User: Which surface does this antibody Fv cover on its target, an Rha family transcriptional regulator from Flavobacteriaceae?

Target: MATMDITLINDCITSRDLAEFTRKRHSDVLRDIREMEKSWKNYTKRSFSLSDYNDRTGRKQPMYKLEKREILFILSKYDDELRAMIIIRLDHLEQKEKERVRIMEIELSYVDNRSDIEERHPKRKW

Starting design: VH: EVQLVESGGGLIQPGGSLRLSCAASGFTISSYSMSWVRQAPGKGLEWVSVITGGGNTYYADSVKGRFTISRDNSKNTLYLQMSSLRAEDTAVYYCARERLNSLAYWGQGTMVTVSS VL: DIQMTQSPFTLSASVGDRVTITCRASQSDYPFLNWYQQKPGKAPKLLIYAVDRLQSGVPSRFSGSESGTDFTLTISSLQPEDFATYYCQQDSNNRFTFGQGTKVEIK

Here is the predicted structure of the unmutated complex.
């Protein structure tokens, strides 16, 4: 599946690449990205990077150069499956982090019980 | 610092020819698209011509066939060769450097007057 | 072929006023629009590029926006140095097109 390959992206992807992926005109993709940038800036305080490319006639034309998180934000508009996958992965990572914190709390409780002779937990049941 | 300085304007009779120059400093002219924009006295801005970094040229319909944009990369200078001049070509001529389909840097302009 | 229609042609305003200038593109296909300020006897100065991005050194009271085929330049609180003529501009592949200009005058 094409969405699985996106997680392996090491470099920027351009709005021209996104136009090819989504099968939309580049001008339409530029407009969509500009609209989405409003929310992105409100949340992250950062604008997307504008750059240029040489078109077939040799003229420089504008495009966006997007880093991985920006790519995922923008692509989730066009691909419901990608959006669902991102949400599910986030939930999975949150559950893993909650489990890490819970395990750490259990380990600290064991350490606290072993060192409670000194200053600890006079109100504990045991 | 980016600077653009136009020269070569003057008074010319209809049908005459004139070459405008735009000396660029602070950047390499062949790395950017460069445009000429003109403004008739008391009127708005009118784009005239562009030469891309790759050397492709484009012209407004009002000047196509009469004007030729060019550059000399060794002199870092943009040119506008104007021929078959008409009264309506009377204007201040600006050179400008393109960035992201905008004209971010402008020269001070040079006046061309076409009059009998 | 491609036309940029600016409105109004002339606008009278007082210092401190909120000023809006509208530019309508004849086609909705062009993704970016730029705004310039020009004072008498001076070259134009780029204010806003790519619809809503401020050029370096431009005060934050200037902003750009769009809705459909309409693009708007806004000056949130007009200052004495803002009395000037303003132009919008688009680039379609082979041509730059300027609006006809809006002169902002002291009331």
């Amino acid at each position: 599946m094409a969405t699985m390959d996106i997680t392996l992206i090491n470099d920027c992807i351009t709005s021209r690449d996104l136009a090819e992926f989504t099968r939309k005109r580049h001008s339409d993709v530029l407009r969509d990205i500009r609209e989405m940038e409003k929310s992105w800036k409100n949340y992250t305080k950062r604008s997307f990077s504008l750059s240029d490319y040489n078109d077939r006639t040799g003229r420089k034309q504008p495009m966006y150069k997007l880093e991985k998180r920006e790519i995922l934000f923008i692509l989730s508009k066009y691909d419901d499956e990608l959006r669902a996958m991102i949400i599910i992965r986030l939930d999975h990572l949150e559950q893993k982090e909650k489990e890490r914190v819970r395990i750490m709390e259990i380990e600290l409780s064991y350490v606290d019980n072993r060192s409670d002779i000194e200053e600890r937990h006079p109100k504990r049941k045991w | 610092e980016v600077q653009l300085v136009e020269s070569g304007g003057g008074l010319i009779q209809p049908g005459g020819s004139l070459r405008l120059s735009c000396a660029a400093s602070g950047f390499t002219i062949s790395s950017y698209s460069m445009s000429w924009v003109r403004q008739a006295p008391g009127k708005g801005l009118e784009w005239v011509s562009v030469i891309t970094g790759g050397g492709n040229t484009y012209y407004a319909d009002s000047v196509k066939g009469r004007f030729t944009i060019s550059r000399d990369n060794s002199k870092n200078t943009l040119y506008l060769q104007m021929s078959s001049l008409r009264a309506e070509d009377t204007a201040v001529y600006y050179c400008a450097r393109e960035r992201l389909n905008s004209l971010a840097y402008w020269g001070q302009g040079t006046m061309v007057t076409v009059s009998s | 072929d491609i036309q940029m229609t600016q409105s109004p042609f002339t606008l009278s305003a007082s210092v401190g006023d909120r000023v809006t200038i509208t530019c309508r593109a004849s086609q909705s296909d062009y993704p970016f629009l730029n705004w310039y300020q020009q004072k008498p006897g001076k070259a134009p100065k780029l204010l806003i590029y790519a619809v809503d991005r401020l050029q370096s050194g431009v005060p934050s009271r200037f902003s750009g926006s769009e809705s459909g085929t309409d693009f708007t330049l806004t000056i949130s609180s007009l200052q004495p140095e803002d009395f000037a003529t303003y132009y919008c501009q688009q680039d379609s592949n082979n041509r730059f097109t300027f609006g006809q200009g809006t002169k902002v005058e002291i009331k």

Advisor: It covers a helical face around Leu30, Arg34 and Glu37, and neighbouring strands carrying Leu50 and the stretch from Gly58 to Tyr64. All structures and binding effects here are computed, not measured. H: and L: mark the antibody's heavy and light chains, target residues have no prefix, and numbering is sequential along each chain.

User: H:Ser31 grazes Lys60. I claim H:Ser31 to Asp makes a better binder. Agree or disagree?

Advisor: Disagree; predicted binding is about equal, so the starting design stays. Asp also only grazes Lys60, forming no salt bridge. Elsewhere, L:Tyr30 gains contacts while L:Asp29 loses its salt bridge with Arg25.

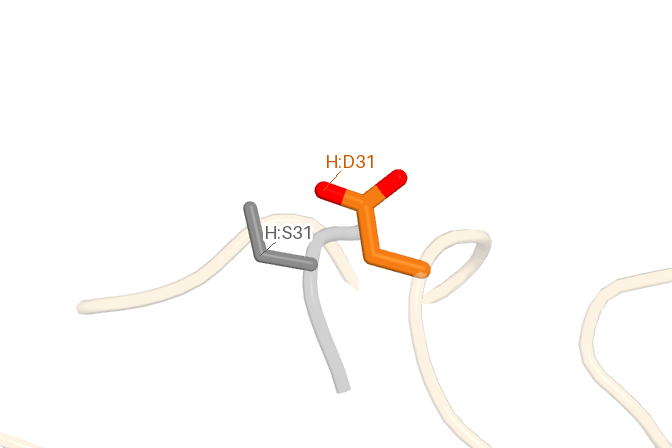
H:Ser31 to Asp, with the old side chain gray and the new orange; target residues, blue in close-ups, are too distant to appear. Here and below, any dashes link polar atoms that lie close in one sampled model; the description keeps to bonds found in a majority of the models.

User: L:Phe32 packs against Leu30, Arg34, Pro62 and Tyr64. Does L:Phe32 to Asp improve, impair or maintain binding?

Advisor: It likely impairs it severely, and no reliable pose is predicted. A small charged group probably cannot replace a ring on this largely nonpolar patch.

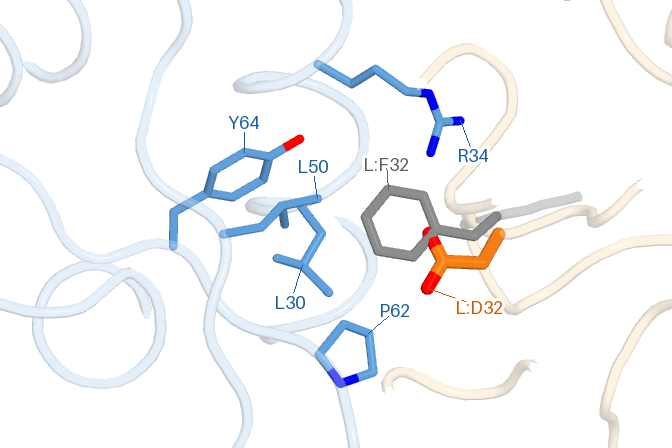
L:Phe32 to Asp beside Leu30, Arg34, Pro62 and Tyr64.

User: H:Ser33 brushes Lys60, and H:Glu98 forms a salt bridge with Arg59. Is H:Ser33 to Trp with H:Glu98 to Tyr a gain or a loss?

Advisor: A large predicted loss, with no convincing placement. Crowding by the rings, losing the bridge, or both could be responsible.

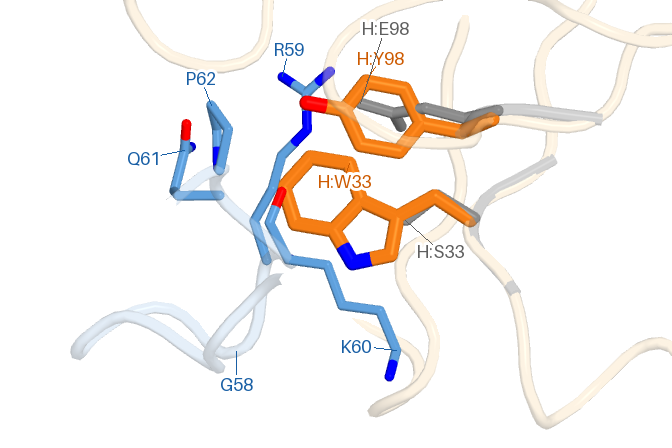
H:Ser33 to Trp and H:Glu98 to Tyr, overlaid on the earlier pose near Arg59 and Lys60.

User: L:Phe32 sits on that nonpolar patch, and L:Arg95 skims Arg59. What does L:Phe32 to Gly with L:Arg95 to Ile do?

Advisor: It greatly loosens the predicted interaction, leaving no dependable pose. Given the Asp result, removing the ring may suffice, though Ile's share is unknown.

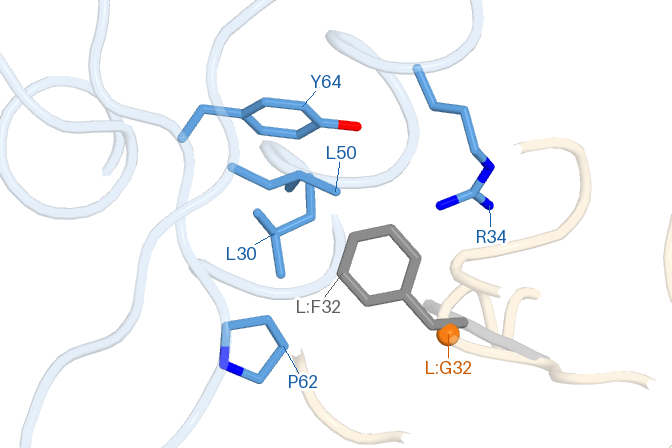
L:Phe32 to Gly, overlaid on the earlier pose near Leu30, Pro62 and Tyr64.

User: H:Tyr32 has no steady contact, and L:Phe96 packs against Arg59. Is H:Tyr32 to Asp with L:Phe96 to Leu worth synthesizing for tighter binding?

Advisor: Yes, predicted binding improves, making this the best design so far. H:Asp32 forms a salt bridge with Lys60, L:Leu96 only grazes Arg59, and L:Phe32 slips off Tyr64. The new charge pair plausibly helps, but neither swap is tested alone.

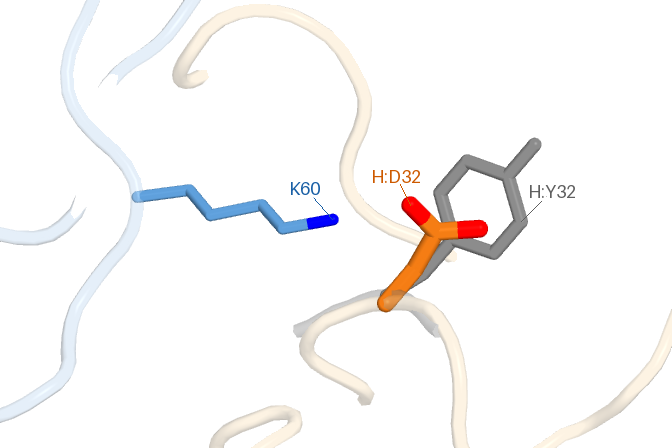
H:Tyr32 to Asp beside Lys60.

User: L:Asp91 forms a salt bridge with Arg59. I claim adding L:Asp91 to Leu strengthens binding. Agree?

Advisor: Agree; it is predicted to bind better and is carried forward. Leu merely brushes Arg59 and Gln61, but H:Val50 now packs against Arg59, and H:Gly53 and H:Gly54 form backbone hydrogen bonds with Gly58. A medium-sized neutral residue may let that heavy-chain loop settle closer.

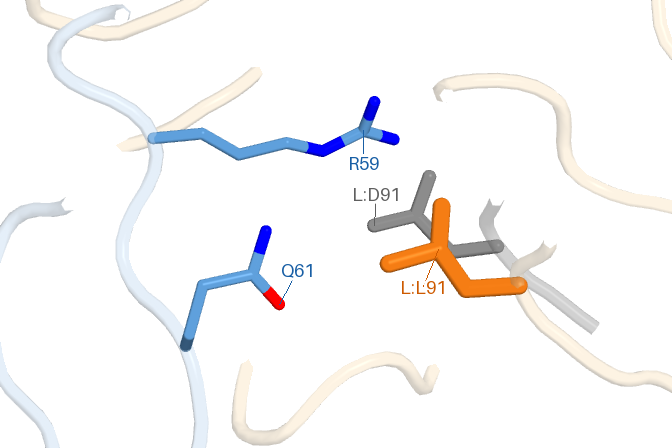
L:Asp91 to Leu beside Arg59 and Gln61.

User: L:Arg53 pairs with Glu37, hydrogen-bonds to Phe48's backbone and packs against Leu50. L:Asn94 makes a backbone bond to Arg59. What is your estimate for L:Arg53 to Lys with L:Asn94 to Trp?

Advisor: Binding is likely maintained, and neither is kept. Lys retains the salt bridge and packing without the Phe48 bond, and Trp retains the backbone bond. Preserving the positive charge probably matters.

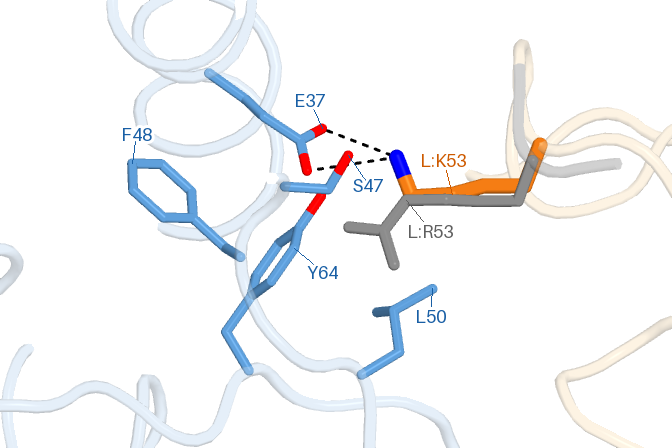
L:Arg53 to Lys beside Glu37, Phe48 and Leu50.

User: H:Gly54 bonds backbone to backbone with Gly58. Is H:Gly54 to Asn a gain or a loss?

Advisor: Seemingly neither; a predicted wash, so Gly stays. Asn packs against Gly58, perhaps offsetting the lost hydrogen bond.

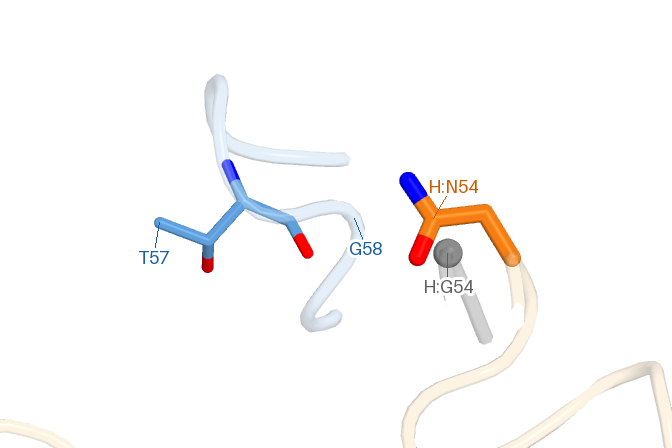
H:Gly54 to Asn beside Thr57 and Gly58.

User: L:Leu91 brushes Arg59 and Gln61. What does L:Leu91 to Trp do?

Advisor: It sharply loosens the modelled interaction. Trp lands against Arg46 instead, while H:Val50 loses Arg59 and H:Gly53 loses Gly58. The ring is probably too large for Leu's space.

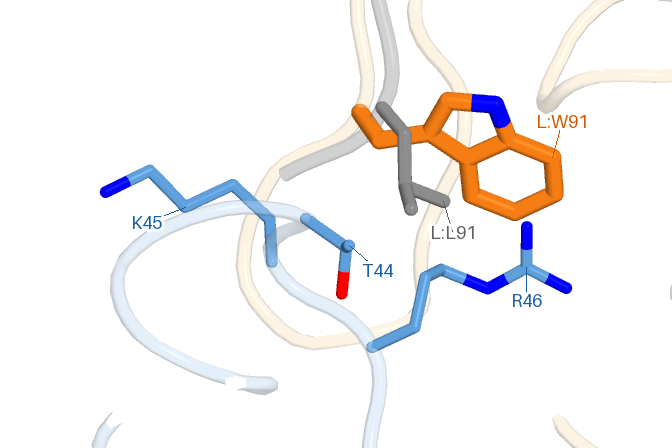
L:Leu91 to Trp near Arg46, with the old binder overlaid on the new pose.

User: H:Gly53 bonds to Gly58's backbone, and H:Asn56 packs against Thr57 and bonds to its backbone. Is H:Gly53 to Ala with H:Asn56 to Asp worth making?

Advisor: Probably not; predicted binding looks unchanged. Both hydrogen bonds go, although Ala grazes Gly58 and Asp still packs against Thr57. The contacts don't explain this tolerance.

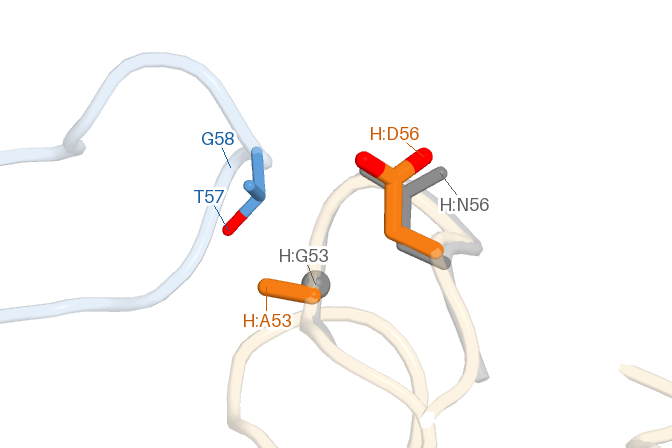
H:Gly53 to Ala and H:Asn56 to Asp beside Thr57 and Gly58.

User: L:Ser28 makes a backbone bond to Arg31. L:Pro31 makes one to Arg34 and packs against Leu30 and Arg31. I claim L:Ser28 to Arg with L:Pro31 to Asp binds better. Agree?

Advisor: Disagree; they are predicted about equal, so neither is kept. L:Arg28 brings a like charge near Arg31, and L:Asp31 packs only against Leu30. Both backbone bonds survive, which may explain the indifference.

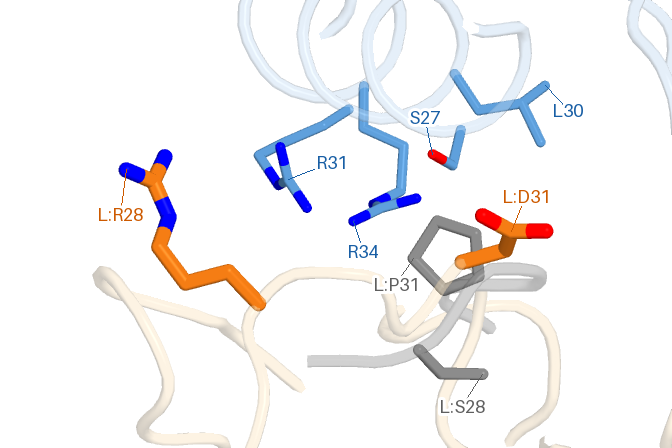
L:Ser28 to Arg and L:Pro31 to Asp beside Leu30, Arg31 and Arg34.

User: H:Ser33 lightly touches Arg59 and Lys60. Does H:Ser33 to Ala improve, impair or maintain binding?

Advisor: It improves predicted binding, giving the best design so far. Ala only grazes Arg59, so no new contact explains this. Shedding a hydroxyl with no partner may make burial easier.

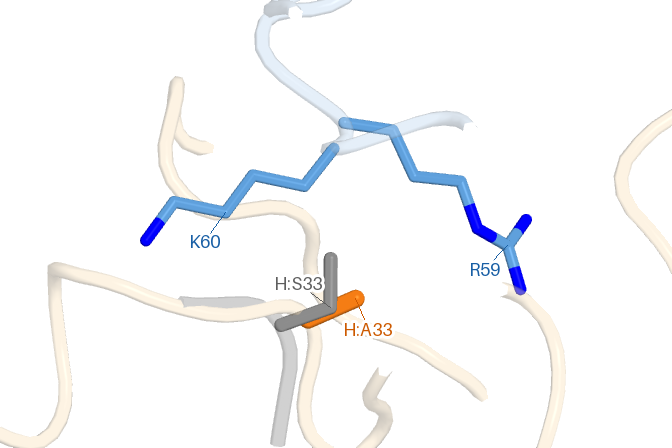
H:Ser33 to Ala beside Arg59 and Lys60.

User: L:Ala50 skims Arg34 and Leu50. Is L:Ala50 to Glu a gain or a loss?

Advisor: A heavy predicted loss. The antibody adopts a different pose, where Glu has no steady contact. Despite the nearby arginine, a longer, charged side chain apparently does not fit.

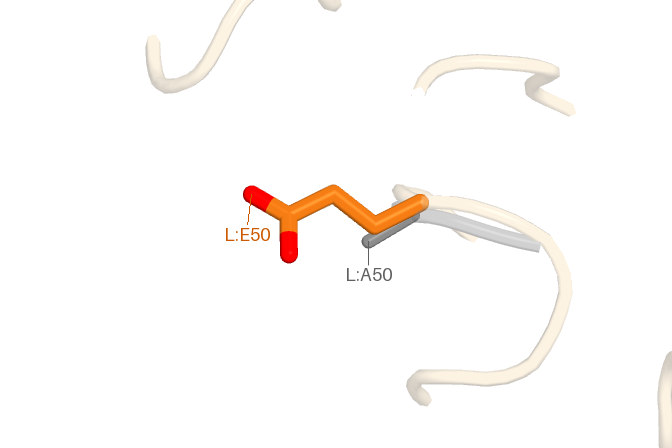
L:Ala50 to Glu, with the old binder overlaid on the new pose.

User: H:Val50 packs against Arg59. What does H:Val50 to Gln do?

Advisor: It drastically loosens the predicted interaction, and no trustworthy pose emerges. A longer polar group may disrupt the snug packing around the arginine.

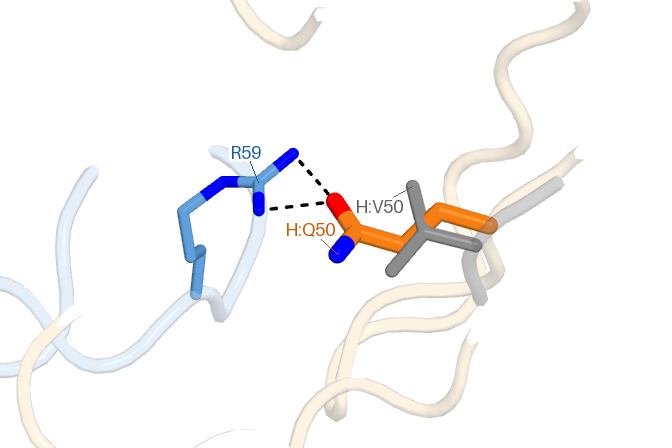
H:Val50 to Gln beside Arg59.

User: H:Gly53 has its backbone bond with Gly58. Is H:Gly53 to Phe worth synthesizing?

Advisor: No, it is predicted to bind worse. Phe keeps that bond and packs against Asn54, Gly58, Arg59 and Lys60, so lost contacts at this position are not the explanation. Since Ala passes in a paired swap, the ring's bulk may strain the loop.

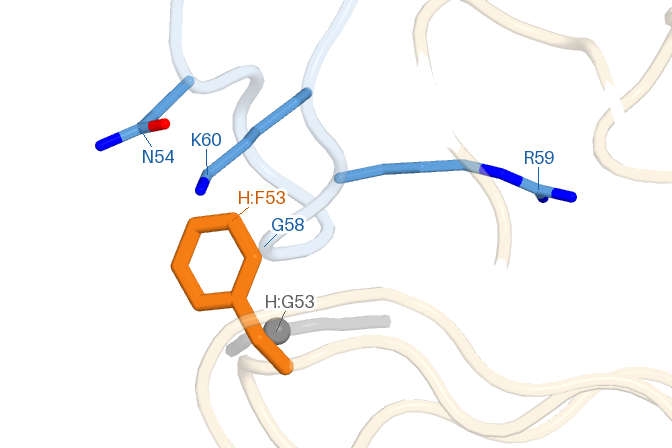
H:Gly53 to Phe beside Asn54, Gly58, Arg59 and Lys60.

User: L:Arg53 holds Glu37, Phe48 and Leu50. I claim L:Arg53 to Met binds better. Agree?

Advisor: Disagree; predicted binding is worse. Met makes no steady contact, and L:Pro31 loses its bond to Arg34. Together with the Lys design, this suggests the positive charge anchors the position at Glu37.

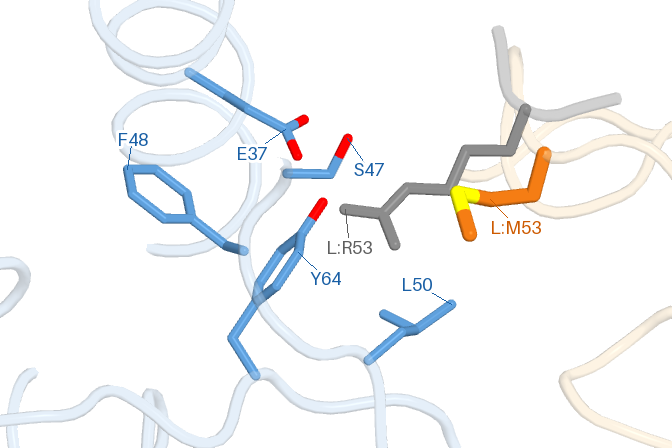
L:Arg53 to Met beside Glu37, Phe48 and Leu50.

User: H:Ser31 now makes a backbone bond to Lys60, and L:Tyr30 packs against Gln61. What is your estimate for H:Ser31 to Asp with L:Tyr30 to Ser?

Advisor: Binding is likely maintained, and neither is kept. Asp retains the backbone bond, while Ser only brushes Pro62. Neither original side chain seems essential.

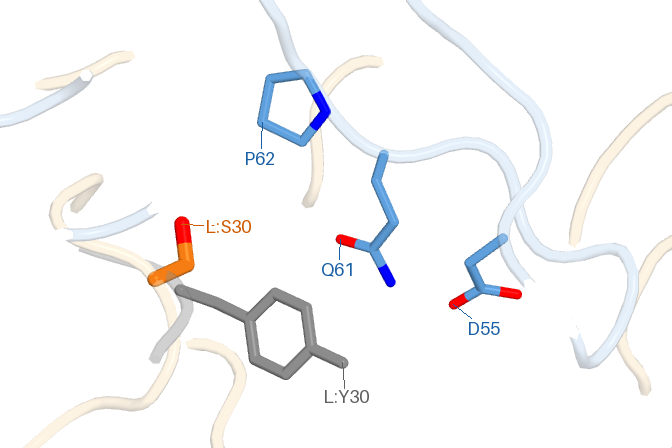
L:Tyr30 to Ser beside Asp55, Gln61 and Pro62.

User: Which design is best overall?

Advisor: The one combining H:Tyr32 to Asp, H:Ser33 to Ala, L:Asp91 to Leu and L:Phe96 to Leu. It is predicted to bind far better than the start, with moderate confidence in its interface.

Final design: VH: EVQLVESGGGLIQPGGSLRLSCAASGFTISSDAMSWVRQAPGKGLEWVSVITGGGNTYYADSVKGRFTISRDNSKNTLYLQMSSLRAEDTAVYYCARERLNSLAYWGQGTMVTVSS VL: DIQMTQSPFTLSASVGDRVTITCRASQSDYPFLNWYQQKPGKAPKLLIYAVDRLQSGVPSRFSGSESGTDFTLTISSLQPEDFATYYCQQLSNNRLTFGQGTKVEIK

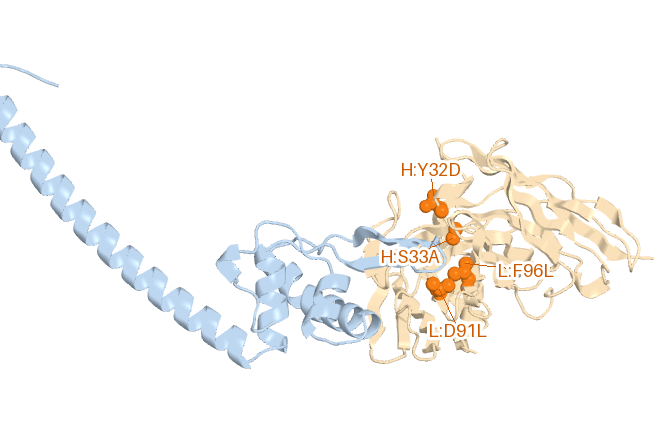
The final complex, with the target pale blue, the binder pale orange and changed side chains as orange spheres.

User: What does this target want from a binder?

Advisor: The predictions favor an aromatic ring at L:32 against Leu30, Leu50, Pro62 and Tyr64, and a positive side chain at L:53 facing Glu37. Around Arg59, they favor modest nonpolar residues: H:Val50, H:Ala33 and L:Leu91. Acids at H:98 and H:32 pair with Arg59 and Lys60, though neither is tested alone. Small residues suit H:53, beside Gly58, and L:50, beside Arg34.

They disfavor removing the L:32 ring or the L:53 charge, putting large rings at L:91 or H:53, and placing long polar side chains at H:50 or L:50. A nearby target arginine does not by itself call for an acid, as L:91 and L:50 suggest.